User: The target is the molybdate-binding protein ModA from Actinomycetota.

Target sequence: MVFAAASLTEAFTDLGKQYEAEHEGSTVEFSFGSSSDLAAQIDQGAPADVFASADEANMERVVGAGMADGEPEEFAGNVLEIAVPQGNPGNVRGLADFSNGDLRLAICDLAAPCGNAAREVFSKAGVGASIDSYEPDVKSVLTKVELGEVDAGLVYHSDVLAAGDPIESIAIPARDEVVSTYPIVVVKDAGDPEGGREFIKLVLSDQGQAELGKWGFREP

Starting minibinder sequence: MEFRLRFNGGKKSKSFILAFPDDDDIILIIEIESDGDITVKVRARVDGEFSDSAEIELPDGINSVKVTLDDYDITLEFEYDDDGDLTAIIVRID

Expert: All structures and outcomes here are computed predictions, and none has been checked by experiment.

User: What does I17L do to the binder?

Expert: With I17L, computed binding goes up, and this mutant becomes the current lead. On the binder's second strand, Ile17 rests against the target's Leu110 and Ala129. Leu17 keeps the Leu110 contact and the backbone hydrogen bond to Ala129, but no longer packs against Ala129. The binder's Arg6 also loses its bonds to target Ala96 and Asp97. These losses don't explain the gain, though leucine, branching farther from the backbone, may fit more comfortably.

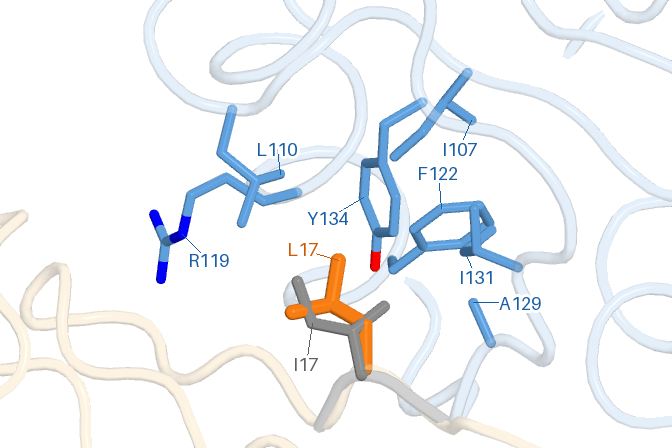
I17L, with the old side chain gray, the new one orange, and target residues including Leu110 and Ala129 blue. The close-ups each come from a single predicted structure, whose polar contacts are dashed; the text counts only contacts that most of the models share.

User: What about K11R, F16I and L17A together?

Expert: Predicted binding is far weaker. In the current lead, the binder's Lys11 hydrogen-bonds to target Gly101, while its Phe16 and Leu17 cover target Ala129, Ser130 and Leu110. The mutant can't be placed reliably on the target, so its contacts are unknown. Shrinking neighboring hydrophobic side chains plausibly removes needed packing, but no single mutation can be blamed.

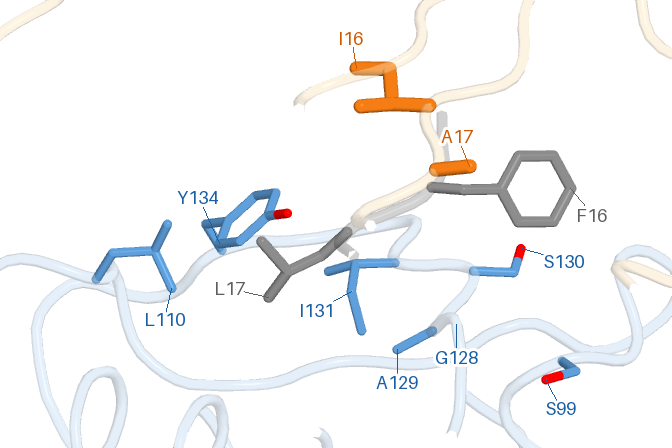
L17A and F16I, laid onto the earlier design's pose near target Leu110, Ala129 and Ser130.

User: How does G48E fare?

Expert: It scores about level with the current lead and isn't kept. Neither glycine nor glutamate makes a lasting target contact from this binder loop, which probably explains the tolerance. The binder's Lys11 loses its hydrogen bond to target Gly101 at no evident cost.

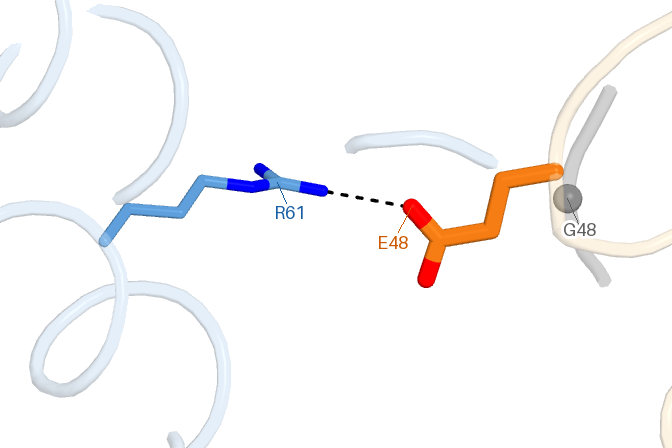
G48E, shown with the target's Arg61.

User: And F3H with K11R and D25N?

Expert: That mutant comes out behind in the prediction. On the binder's first strand, His3 covers target Gly126, Val127 and Gly128 as Phe3 does, and adds hydrogen bonds to the glycine backbones. However, binder Asn25 gives up the salt bridge that Asp25 makes with target Arg119, binder Arg11 has no stable contact, and binder Arg45 leaves target Leu110. The lost charge pair is a plausible cause, though it isn't isolated.

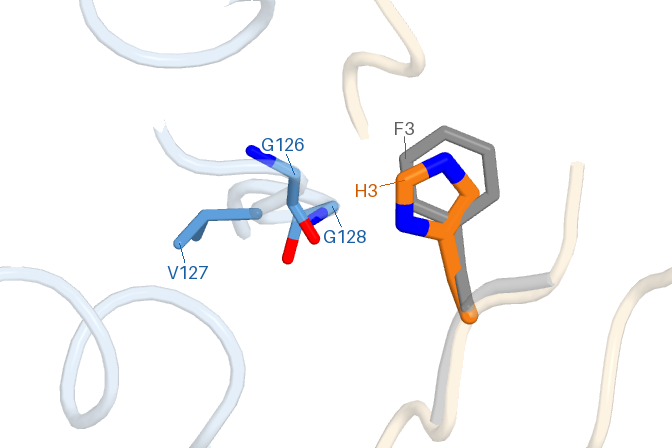
F3H beside the target's Gly126, Val127 and Gly128.

User: What happens with F3E alone?

Expert: Computed binding goes down. The binder's Phe3 lies across target residues Gly126 to Gly128, whereas Glu3 only grazes them. Glycines leave the backbone exposed, offering a surface that probably suits a flat ring better than a carboxylate that prefers water.

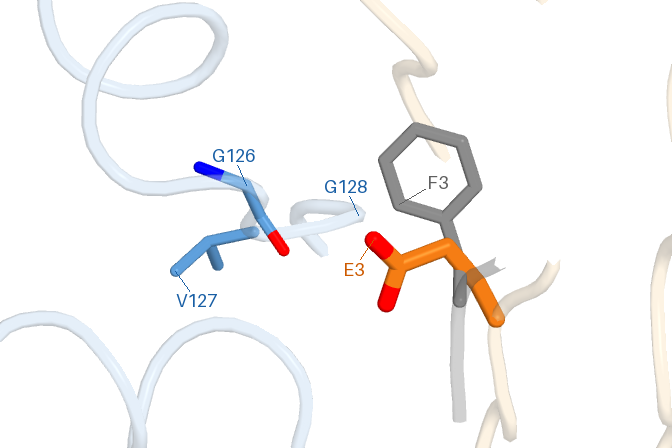
F3E, with target residues Gly126 to Gly128.

User: How do R6Y, N8S and N63P do together?

Expert: They score above the current lead, and all three are carried forward. On the binder's first strand, Tyr6 retains arginine's backbone pairing with target Ser99 and Gly101 and its contact with Asn100, and adds packing against Ser99. In the following loop, Ser8 keeps asparagine's hydrogen bonds to target Asp102, with less packing. Binder position 63 has no steady contact either way, and binder Lys11 loses its bond to target Gly101. The ring's added coverage may help, but the credit belongs to the set.

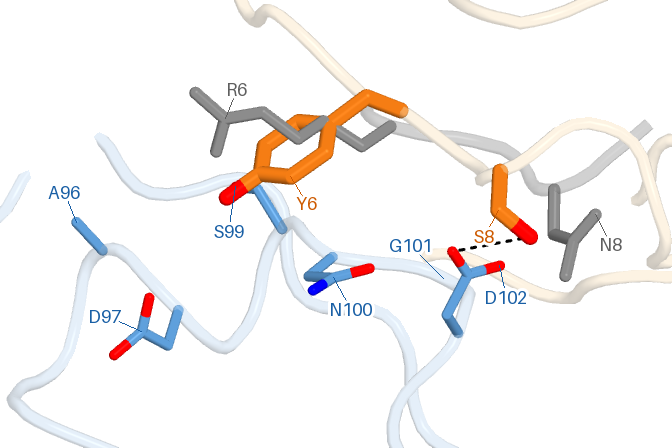
R6Y and N8S near the target's Ser99, Asn100, Gly101 and Asp102.

User: What does K14F do?

Expert: It weakens predicted binding. From the binder's second strand, Lys14 forms a salt bridge with target Asp132 and hydrogen-bonds to the backbone of target Gly101 and Leu103. Phenylalanine can do neither and only brushes Gly101. The binder's Lys11 picks up bonds to Gly101 and Asp132, apparently without making up the difference, so this polar site seems to want a positive donor at position 14.

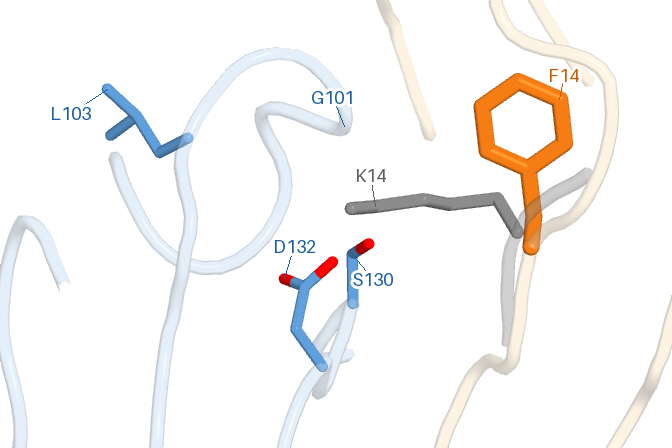
K14F among the target's Gly101, Leu103, Ser130 and Asp132.

User: What about E33K, R45L and G48E?

Expert: This mutant scores below the current lead. On the binder's fourth strand, Arg45 leans on target Leu110, which the shorter Leu45 hardly reaches. Binder Glu48 gains a salt bridge to target Arg61, while position 33 stays out of contact. Although the like-charge encounter between position 45 and target Arg119 is gone, the binder's Phe20 and Asp23 lose their bonds to that arginine. The losses may outweigh the gains, but the mutations can't be separated.

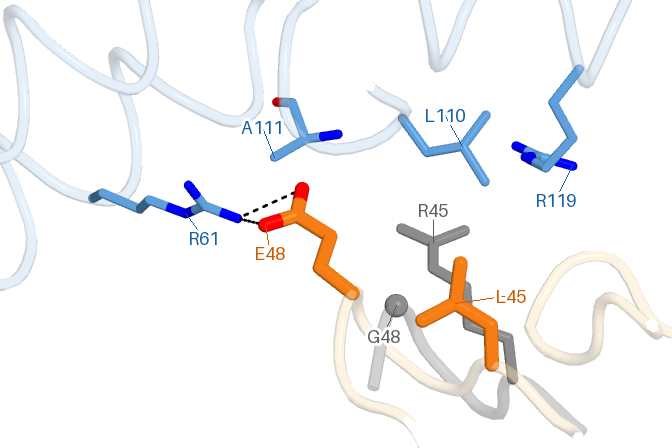
R45L and G48E, with the target's Arg61, Leu110 and Arg119.

User: And K11Y by itself?

Expert: Computed binding drops sharply. The binder's loop residue Lys11 touches target Asp102, close to the like-charged Arg104, whereas Tyr11 finds no lasting partner. Farther away, binder Phe20 and Asp23 lose their bonds to target Arg119, though some new packing appears elsewhere. The small local loss hardly explains so large a fall, and a wider shift of the interface may contribute.

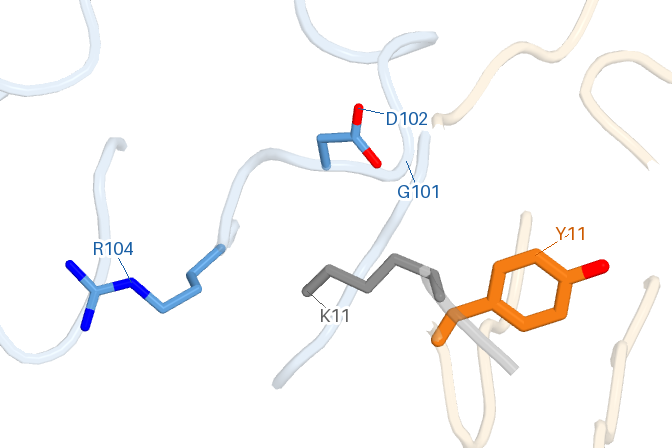
K11Y near the target's Gly101, Asp102 and Arg104.

User: How about F7R, D23P and R45L?

Expert: The combination comes out far behind in the prediction. Binder position 7 only skims the target with either side chain. Pro23 removes the binder's Asp23 salt bridge to target Arg119, and binder Leu45 loses the contact with target Leu110. The backbones of binder Phe20 and Asp24 also let go of Arg119. Proline may distort the third strand as well as removing a charge, though its share is uncertain.

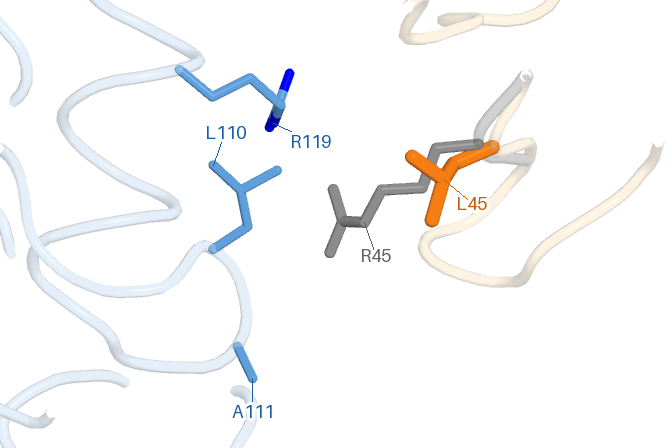
R45L beside the target's Leu110, Ala111 and Arg119.

User: What comes of Y6H, F20Y and R45Q?

Expert: Predicted binding is much weaker. The binder's His6 preserves the backbone pairing but loses tyrosine's packing against target Ser99, and its Gln45 no longer holds target Leu110. Binder Tyr20 keeps the backbone bond to target Arg119. Elsewhere, binder Ser15 and Asp24 lose backbone hydrogen bonds to target Ile131 and Arg119, respectively. Such scattered losses don't single out one mutation.

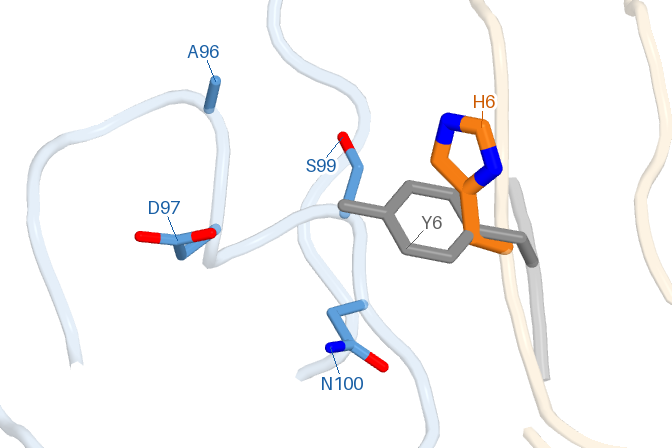
Y6H, with the target's Ala96, Asp97, Ser99 and Asn100.

User: What if K11Y comes with S15T and T39N?

Expert: That scores below the current lead. The binder's Tyr11 again loses contact with target Asp102, its Thr15 keeps serine's backbone pairing with target Ile131, and its position 39 has no stable contact before or after. The setback is smaller than with K11Y alone, for reasons the contacts don't reveal.

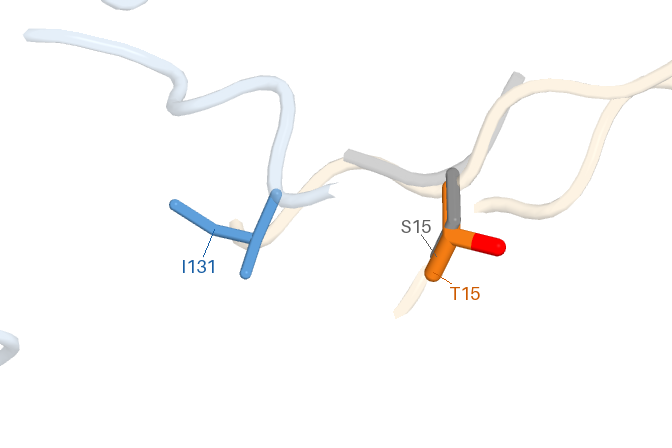
S15T next to the target's Ile131.

User: What is the effect of F3R?

Expert: Computed binding goes down steeply. The binder's Arg3 touches and hydrogen-bonds to target Gly126 but abandons Val127 and Gly128, which phenylalanine covers. Binder Phe20 and Asp23 also lose their bonds to target Arg119. Since either charge loses here, the likely preference is for a nonpolar ring spanning the whole patch.

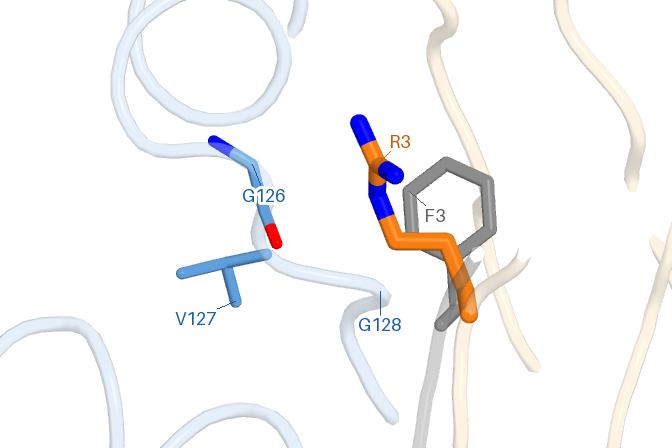
F3R alongside the target's Gly126, Val127 and Gly128.

User: And L5N?

Expert: L5N falls far behind in the prediction. On the binder's first strand, Leu5 sits against target Gly128. Asn5 trades that packing for a hydrogen bond to the glycine's backbone, and binder Phe3 slips off target Gly126. The new bond probably can't repay the cost of taking an amide out of water and losing hydrophobic cover.

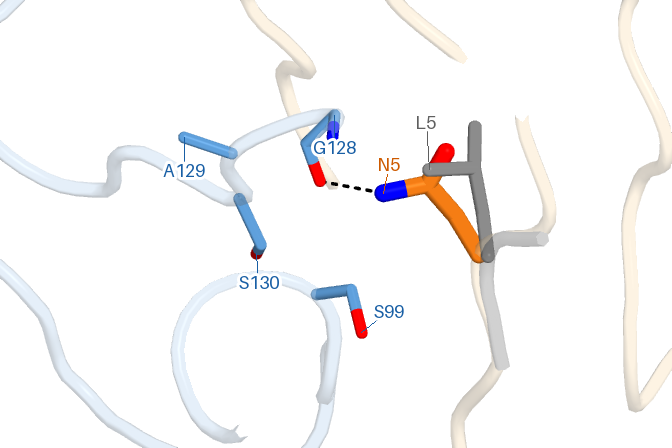
L5N near the target's Ser99, Gly128, Ala129 and Ser130.

User: How does a mutant with A19Y, P21Y and D24Y compare?

Expert: It scores far below the current lead. The binder's small Ala19 tucks against Arg119 and Ser123 on a target helix, whereas Tyr19 makes no steady contact. Binder Tyr21, like the proline, only grazes the target, and the backbone bonds from binder positions 20 and 24 to target Arg119 disappear. The rings may be too bulky for this close approach, though none is tested alone.

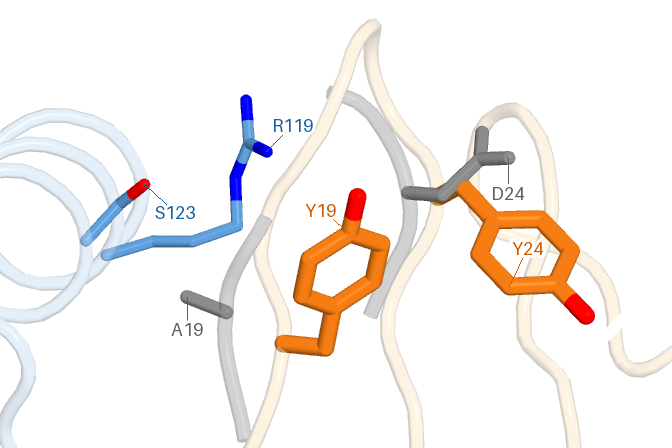
A19Y and D24Y, with the target's Arg119 and Ser123.

User: What does L17F do?

Expert: Predicted binding becomes far weaker. The binder's Phe17 keeps leucine's contacts with target Leu110, Arg119 and Ala129 and even reaches target Phe122. Yet the backbone pairing between binder Ser15 and target Ile131 is lost, suggesting that the larger ring pries the strand away. An added contact need not mean a better fit.

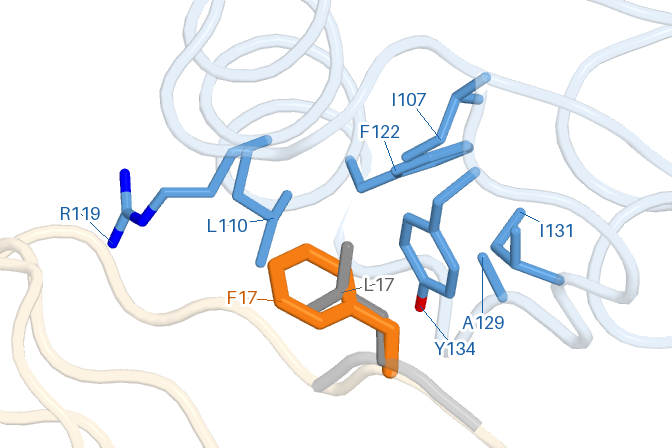
L17F among target residues including Leu110, Phe122, Ala129 and Ile131.

User: What about F20L?

Expert: F20L comes out ahead in the prediction and joins the current lead. At the end of the binder's second strand, Phe20 hydrogen-bonds through its backbone to target Arg119, and Leu20 bonds to target Ser123 as well. Binder Phe16 gains packing against target Gly101, and binder Asp23 is no longer close to the like-charged target Glu120. Because the new bond comes from the backbone, leucine probably helps indirectly, by letting the strand settle against the helix.

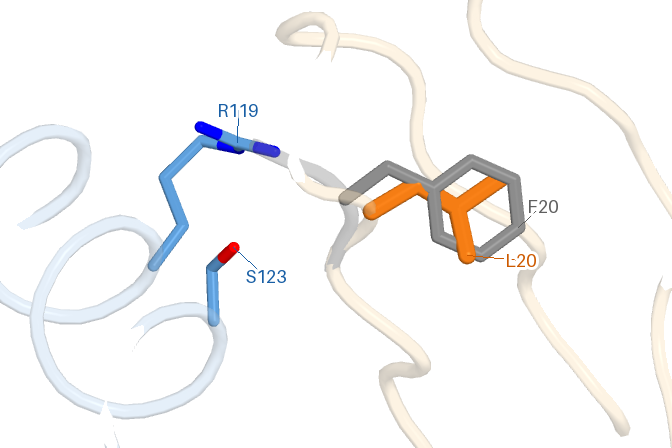
F20L beside the target's Arg119 and Ser123.

User: And F16I, L17F and A19L together?

Expert: Computed binding goes down a long way, so they aren't kept. In the current lead, these binder positions pack against a target surface that includes Ala129, Leu110 and Ser123. No trustworthy arrangement emerges for the mutant, leaving its contacts unknown. L17F is costly alone in the previous lead and may be so here, but the other mutations could contribute.

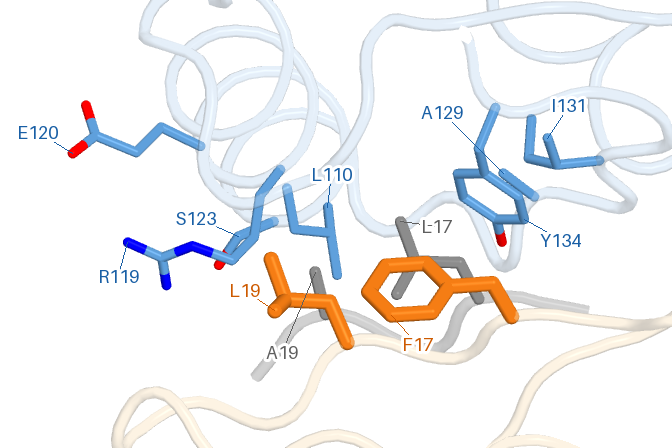
L17F and A19L, with target residues including Leu110, Arg119 and Ser123.

User: Which design is best overall, and what does this target want from a binder?

Expert: The best carries R6Y, N8S, I17L, F20L and N63P. Its predicted binding is far stronger than the starting design's, and its interface is modelled with confidence.

Final sequence: MEFRLYFSGGKKSKSFLLALPDDDDIILIIEIESDGDITVKVRARVDGEFSDSAEIELPDGIPSVKVTLDDYDITLEFEYDDDGDLTAIIVRID

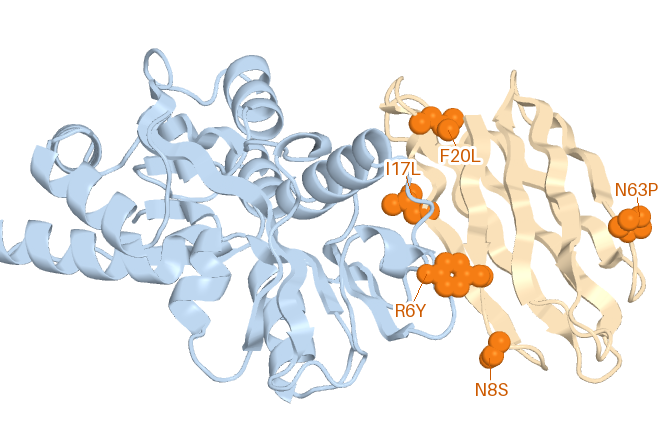
The final complex, with the target pale blue, the binder pale orange, and side chains that differ from the start as orange spheres.

The predictions favor a binder whose strands pair with the target's backbone, position 6 with target Ser99 and Gly101, and positions 15 and 17 with target Ile131 and Ala129. Around that pairing they favor nonpolar side chains of suitable size: the binder's Phe3 and Leu5 over the target's Gly126 to Gly128 stretch, leucine at 17 against target Leu110, and leucine at 20. The binder's Tyr6, Ser8, Phe16, small Ala19 and long Arg45 also belong to the favored interface, though their support comes only from combined mutations.

Among charged residues, the predictions favor binder Lys14 facing target Asp132, lysine over tyrosine at 11 and, less certainly, binder Asp23 and Asp25 around target Arg119. They disfavor a charge at binder position 3, a polar amide at 5, phenylalanine at 14 or 17, and combinations that bring bulky rings or proline into the segment holding the target's Arg119.